The starting design is a 93-residue helical minibinder that lays its first two helices against a MarR family transcriptional regulator from Bacillota.

Target sequence: MRCLDNSIGKWISILHRYAKCYIDRELKTYNIGSGQFIFLVLLFKKDGINQEDISKIINIDKGTTARALKKLEKEGYIKRQIDPDDKRAYKVYITEKALSIKSKIFNVLKKWTDILSSDFTEEEKELALKLLQKMSQNASNYIKKNYK

Starting binder: SDEKVSKQDQDFMEFLLDEIKKLVKKIKKLRKKLKKGEGDEEDVEDDLADAKEDAGEVASDFFGNIADHSNLNDPFLKEILKKFLKLYKKVLQ

Here is the predicted structure of the unmutated complex.
Amino acid sequence: MRCLDNSIGKWISILHRYAKCYIDRELKTYNIGSGQFIFLVLLFKKDGINQEDISKIINIDKGTTARALKKLEKEGYIKRQIDPDDKRAYKVYITEKALSIKSKIFNVLKKWTDILSSDFTEEEKELALKLLQKMSQNASNYIKKNYK
Amino acid sequence: SDEKVSKQDQDFMEFLLDEIKKLVKKIKKLRKKLKKGEGDEEDVEDDLADAKEDAGEVASDFFGNIADHSNLNDPFLKEILKKFLKLYKKVLQ
Repeated sequence: MRCLDNSIGKWISILHRYAKCYIDRELKTYNIGSGQFIFLVLLFKKDGINQEDISKIINIDKGTTARALKKLEKEGYIKRQIDPDDKRAYKVYITEKALSIKSKIFNVLKKWTDILSSDFTEEEKELALKLLQKMSQNASNYIKKNYK
Repeated sequence: SDEKVSKQDQDFMEFLLDEIKKLVKKIKKLRKKLKKGEGDEEDVEDDLADAKEDAGEVASDFFGNIADHSNLNDPFLKEILKKFLKLYKKVLQ
């Protein structure tokens, strides 16, 4: 008997793995991988953010964060500056090169949603989005309450 | 007594097998670069660490899926597990 067929977690893991493959393929010509993608998306919303805060917001360890930002910097998509108020901290800024591809980056997300929902009715698509948002809220609330 | 592996699970496990194959090739290239002193050593080491992390995640997904099945004598499961283990050992060396 297979106990994971009804597991939400199983299907989220499968979808996550496929999404990484899709993102790697779609952004290969920009030298942006799935490991860097999420950082650019955050920085389009929160320019000039502290590097340690990026690690906390995305919930990825500091080593992985530093490597991803280093790659984005070498490709010219971000710029890091020592915080004038704390010389041990870096502030991270988006560049004009990254801004020039912003719409392409967000279109990757839109296309992925269209692919995943391609045979949904409009009602099914709306419901799926609502349920996924509720699951995200439930997970966030649980983690904040129970793990420090 | 024989539960068959669903088409979705077969497709996912074949996908993961292809993913680990790609990662093994990448890791081999990066290890060669380190031996030859090609490229920036820190960048190559960073790329190798990232590739090994991704390989570990692929393996976790694969073994989690295998562990979900009650009939591990299924011919598909035995064959794909053998292929995956052969490749993953190359990541671990």

Binder helix 1 sets Gln8, Phe12 and Phe15 against a target patch formed by Trp11, Ile14, Arg17, Tyr18 and Cys21. Helix 2 presents a long acidic face to the target's Arg17, Lys20, Arg67, Lys70, Lys71 and Lys74, and its far end reaches the target's N-terminal loop. All structures and changes in binding described here come from computation, not measurement. Each design is made from the best one so far, the incumbent.

## Design 1: D9R/D68V

Binder Asp9 and Asp68 both form salt bridges with target Arg2 and Lys10, and Asp68 also hydrogen-bonds to the backbone of target Leu4. When it comes to D9R/D68V, predicted binding gets worse, and the starting design stays. Arg9 puts a positive charge beside target Lys10, while Val68 makes no lasting contact. Lost charge pairing is a likely cause, though the two edits cannot be separated.

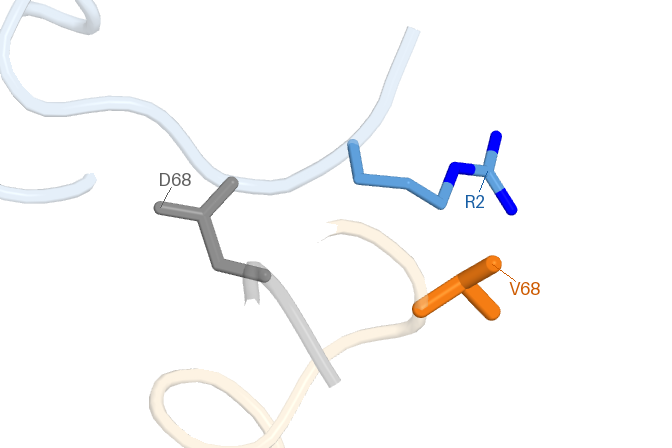
D68V near target Arg2, with the old binder laid onto the new pose, the old side chain gray, the new one orange and the target's residues blue. These views use one predicted model apiece and draw its polar contacts as dashes; only those that persist from model to model count as bonds in the text.

## Design 2: L16T

Leu16, on binder helix 1, rests against target Arg17. Binding-wise, the L16T variant is predicted to be improved, and it becomes the incumbent. Thr16 only grazes that arginine, but binder Glu19 now forms a salt bridge with it and binder Asp61 settles against it. The smaller side chain may give these acids better access, outweighing a lost bridge between binder Asp68 and target Arg2.

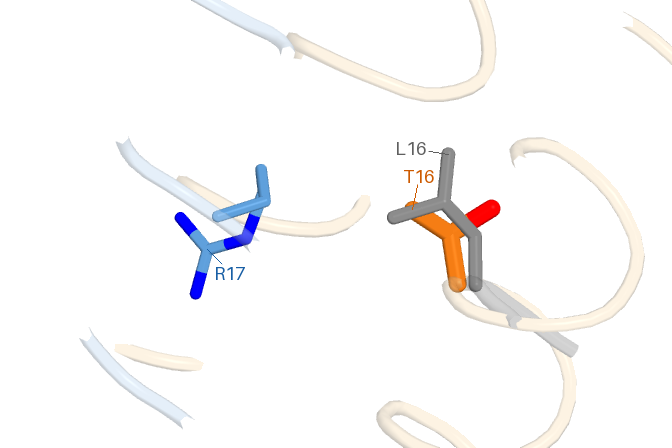
L16T beside target Arg17.

## Design 3: A49I/K52E

On binder helix 2, Ala49 touches target Arg67, while Lys52 has no regular partner on the target. Given A49I/K52E, the variant is expected to surpass the incumbent in binding, so both edits are carried forward. Ile49 still lies against Arg67, and Glu52 stays out of contact. Isoleucine may cover more of the arginine's aliphatic stem, and the added negative charge may suit this basic surface from a distance.

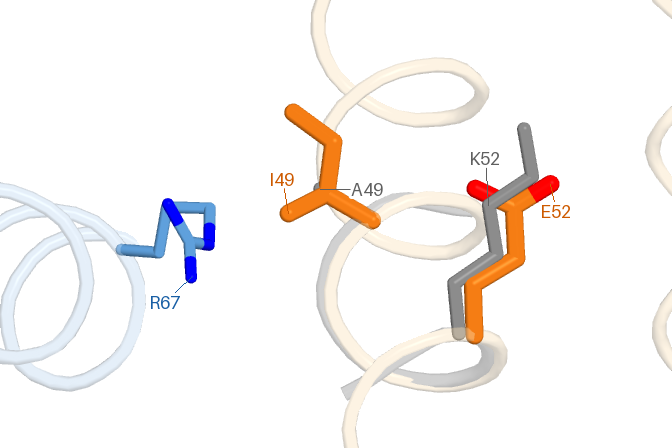
A49I and K52E with target Arg67.

## Design 4: F15Y

Binder Phe15 nestles among target Arg17, Tyr18 and Cys21. Introduced into the binder, F15Y gives a modelled affinity that is compromised, so phenylalanine stays. Tyr15 keeps the same neighbours, leaving the loss unexplained by contacts. One possibility is that its hydroxyl gives up water without finding a hydrogen bond in return.

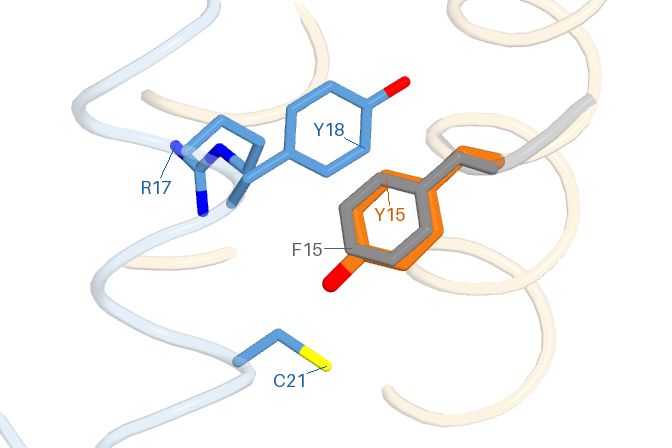
F15Y among target Arg17, Tyr18 and Cys21.

## Design 5: D18N/H69Q

Binder Asp18, on helix 1, makes no lasting target contact, and His69, in the loop after helix 2, only brushes target Arg2. With D18N/H69Q, computed binding stays about where it was, and neither edit is kept. Neither new amide engages the target, which suggests there was little to lose at these positions.

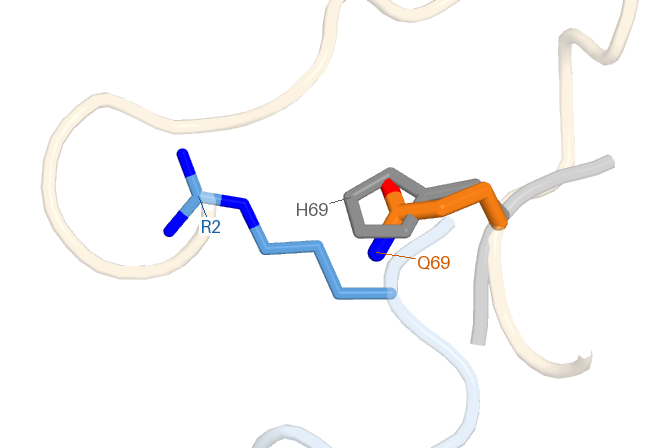
H69Q near target Arg2.

## Design 6: F12D/D50N

Binder Phe12 lies against target Ile14, Arg17 and Tyr18, while binder Asp50 forms salt bridges with target Arg67 and Lys71. In predicted binding, the F12D/D50N variant is impaired, and it is dropped. Asp12 still touches Ile14 and Tyr18 and hydrogen-bonds to the latter, but loses Arg17. Asn50 has only a hydrogen bond to Arg67. Placing a charge in a largely nonpolar patch and giving up ion pairs could each be costly.

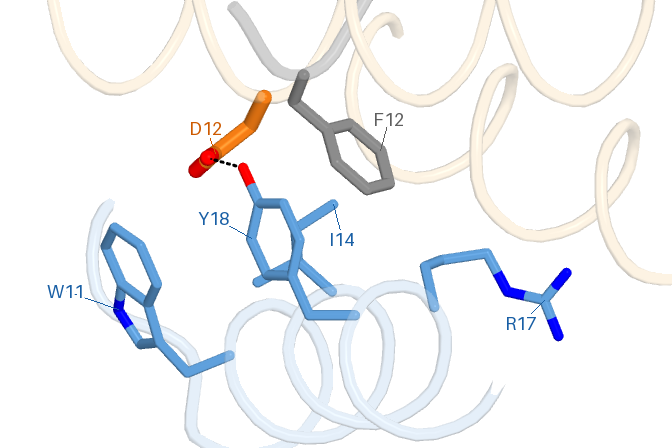
F12D with target Trp11, Ile14, Arg17 and Tyr18.

## Design 7: Q8L/D54E

Binder Gln8 leans on target Trp11, and in the incumbent, Asp54 of helix 2 scarcely reaches target Lys20. Given Q8L/D54E, the variant is expected to bind better than the incumbent, and takes its place. Leu8 stays against Trp11, while Glu54 forms salt bridges with target Arg17 and Lys20. Leucine plausibly suits the indole ring, and glutamate's extra methylene extends its reach, but either edit could account for the gain.

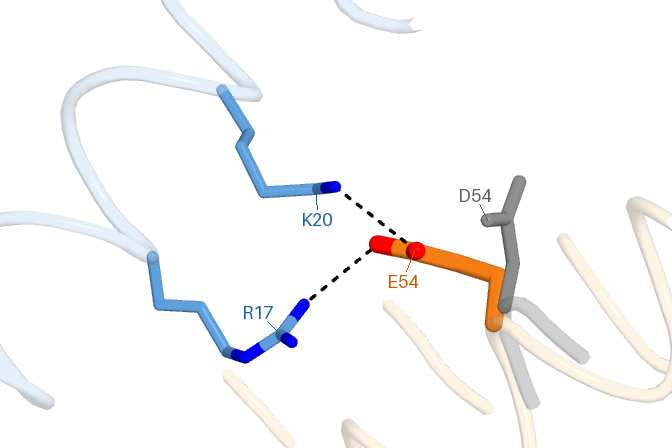
D54E with target Arg17 and Lys20.

## Design 8: V58E

Val58, on binder helix 2, makes a nonpolar contact with target Arg17. Introducing V58E lowers the predicted affinity, and valine is retained. Glu58 keeps the contact and adds a salt bridge, but binder Glu19 loses its hold on Arg17, and binder Asp9 its bridge to target Arg2. With Arg17 already ringed by acids, another may simply compete with its neighbours.

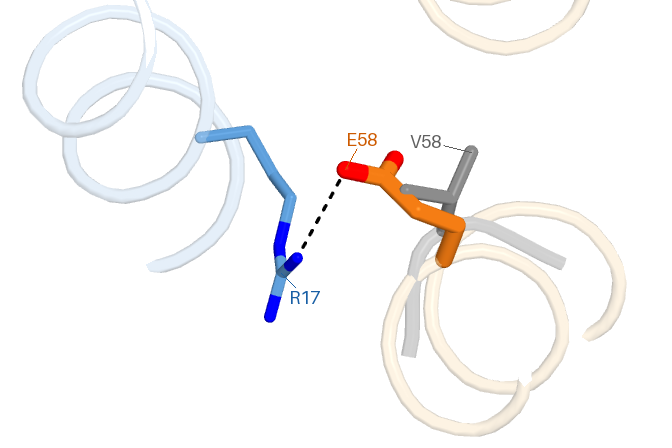
V58E beside target Arg17.

## Design 9: H69Q/E79D

In the incumbent, His69 rests on target Arg2, while Glu79 on binder helix 3 has no stable target contact. When it comes to H69Q/E79D, modelled binding holds roughly level, and the incumbent stands. Neither Gln69 nor Asp79 engages the target, so the histidine's contact seems to be worth little.

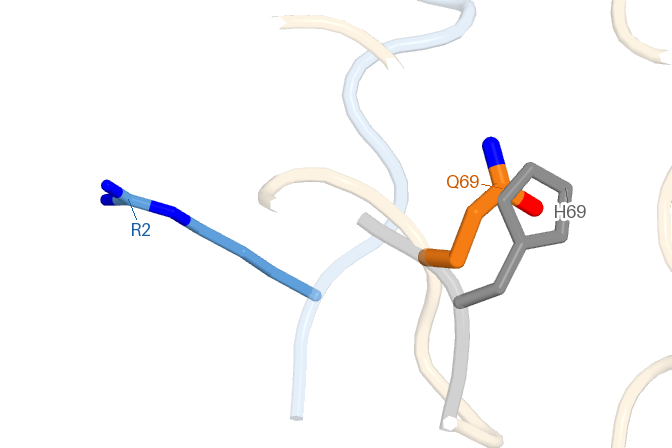
H69Q with target Arg2.

## Design 10: D50Q

Binder Asp50 lies against target Arg67 and pairs its charge with both that residue and target Lys71. Binding-wise, D50Q is predicted to be impaired, so aspartate stays. Gln50 merely skims target Gln36 and Lys71, and binder Asp9 and Asp68 lose their bridges to target Arg2. A neutral amide cannot replace an ion pair, which may also have mattered for D50N in design 6.

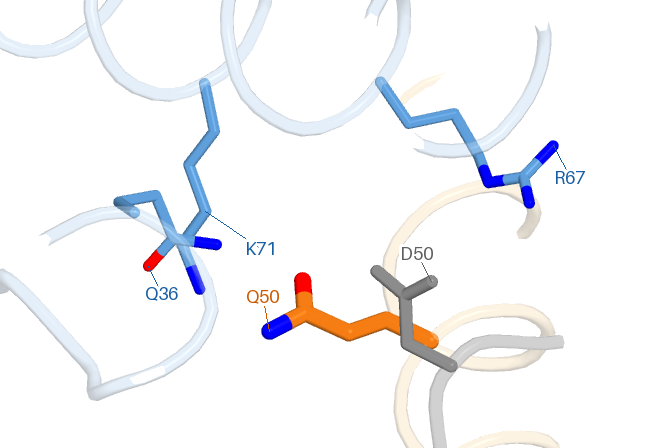
D50Q with target Gln36, Arg67 and Lys71.

## Design 11: I20L/H69Q

Binder Ile20, on helix 1, does not engage the target, and His69 touches target Arg2. Given I20L/H69Q, the variant is expected to roughly equal the incumbent in binding, and is not adopted. Neither new residue holds a target contact. Binder Glu19 also parts from target Arg17, and binder Asp68 loses its bridge to Arg2, so individual salt bridges can apparently lapse at little cost.

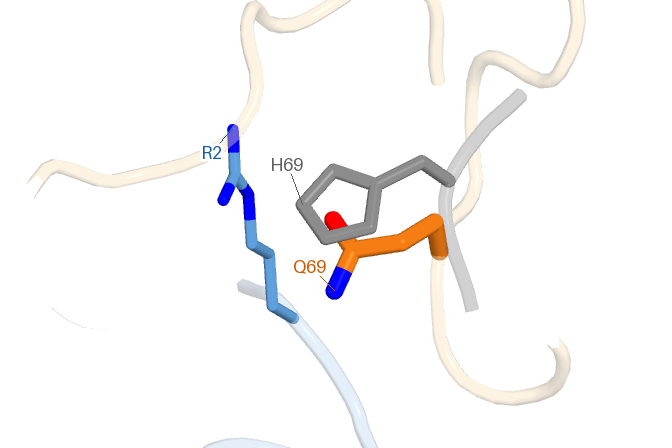
H69Q shown with target Arg2.

## Design 12: E52K/H69N

Binder Glu52 has no direct target partner, while His69 sits against target Arg2. Introduced together, E52K/H69N give a computed affinity that is essentially conserved, and the incumbent remains. Asn69 hydrogen-bonds to Arg2, binder Asp68 loses its bridge there, and Lys52 stays out of contact. Tolerance of the restored lysine hints that Ile49 mattered more in design 3, although neither edit is tested alone.

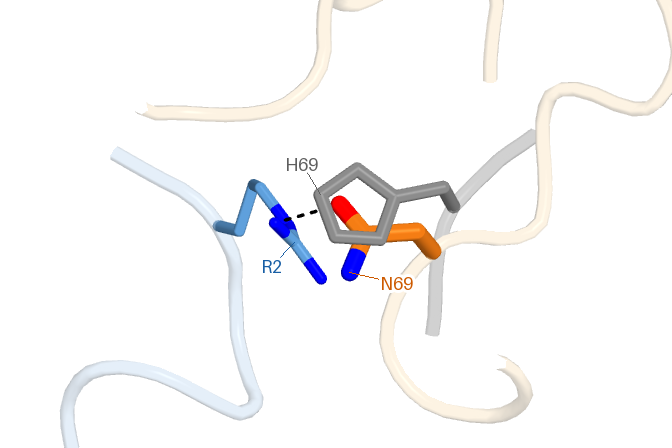
H69N beside target Arg2.

## Design 13: D9E/D43N

Binder Asp9 pairs with target Arg2 and Lys10 but lies close to target Asp5, and binder Asp43 pairs with target Lys74. With D9E/D43N, predicted binding gets worse, and both edits are discarded. Glu9 keeps the bridges and avoids the like charge, whereas Asn43 hardly reaches Lys74. Neutralising position 43 is the likelier cause, though a cost from Glu9 cannot be excluded, and binder Glu19 also sits less closely against target Arg17.

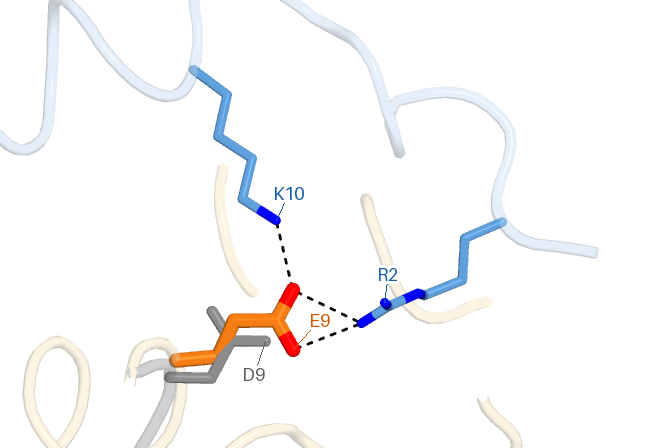
D9E with target Arg2 and Lys10.

## Design 14: H69Q

Binder His69, which leans on target Arg2, is now changed alone. In modelled binding, the H69Q variant is practically unchanged, so histidine stays. Gln69 hydrogen-bonds to Arg2 here. Earlier designs with this glutamine lack that bond and also tie, suggesting that it contributes little.

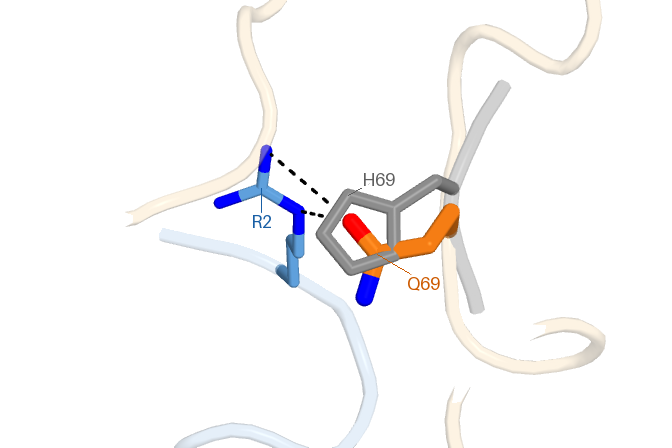
H69Q next to target Arg2.

## Design 15: K33M/D68N

Binder Lys33, on helix 1, makes no persistent target contact. Binder Asp68 touches target Arg2 and Leu4, with a salt bridge to the former and a hydrogen bond to the latter's backbone. Given K33M/D68N, the variant is expected to about match the incumbent in binding, and is not kept. Met33 stays out of contact, and Asn68 only rests against Leu4. Relief from repulsion by nearby target Asp5 may offset the lost polar contacts.

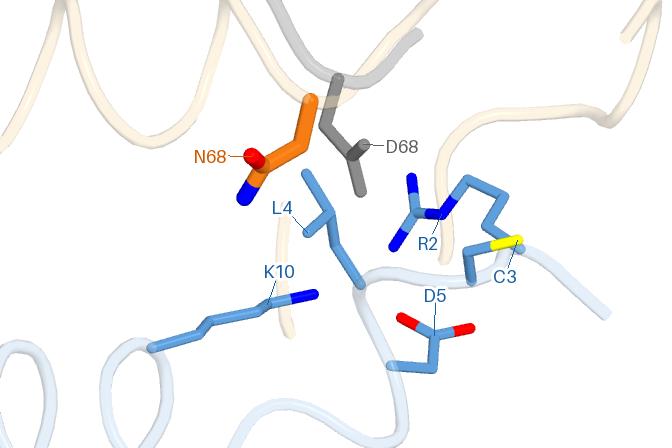
D68N with target Arg2, Cys3, Leu4, Asp5 and Lys10.

## What this target wants

The best overall is design 7, which carries Q8L/L16T/A49I/K52E/D54E and is predicted to bind far better than the start, with a confidently modelled interface.

Final binder: SDEKVSKLDQDFMEFTLDEIKKLVKKIKKLRKKLKKGEGDEEDVEDDLIDAEEEAGEVASDFFGNIADHSNLNDPFLKEILKKFLKLYKKVLQ

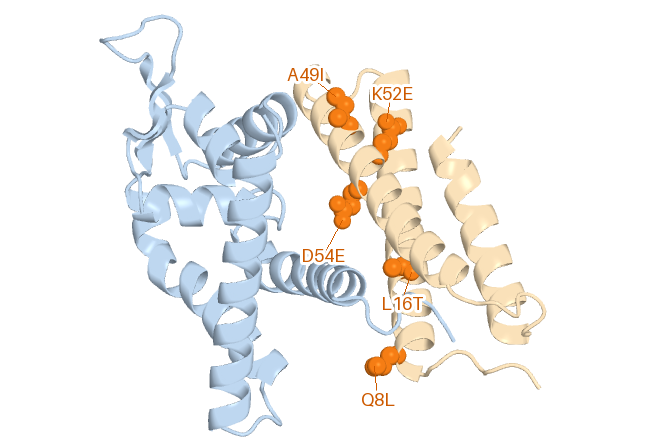
The whole final complex, with the target pale blue, the binder pale orange and side chains that differ from the start as orange spheres.

The predictions favor nonpolar side chains on binder helix 1, facing the target patch from Trp11 to Cys21. Position 15 prefers phenylalanine even to tyrosine, while support for Leu8 and Phe12 comes from paired edits. At position 16, threonine is favored over leucine, probably because it leaves room around target Arg17.

Elsewhere, the predictions favor acids that reach the target's basic residues. Binder Glu19, Glu54, Glu57 and Asp61 surround target Arg17, and binder Asp9 meets target Arg2 and Lys10. Binder Asp50 pairs with target Arg67 and Lys71, with nonpolar Ile49 beside it, and binder Asp43 pairs with target Lys74. Binder position 69 tolerates either amide, and position 68 appears to accept asparagine.

The changes to avoid are neutralising binder Asp50 and, on the evidence of paired edits, neutralising Asp43, putting an acid at position 12, or combining arginine at 9 with valine at 68. Negative charge also needs careful placement: at position 58, beside an arginine already well supplied with acids, the predictions favor valine over glutamate.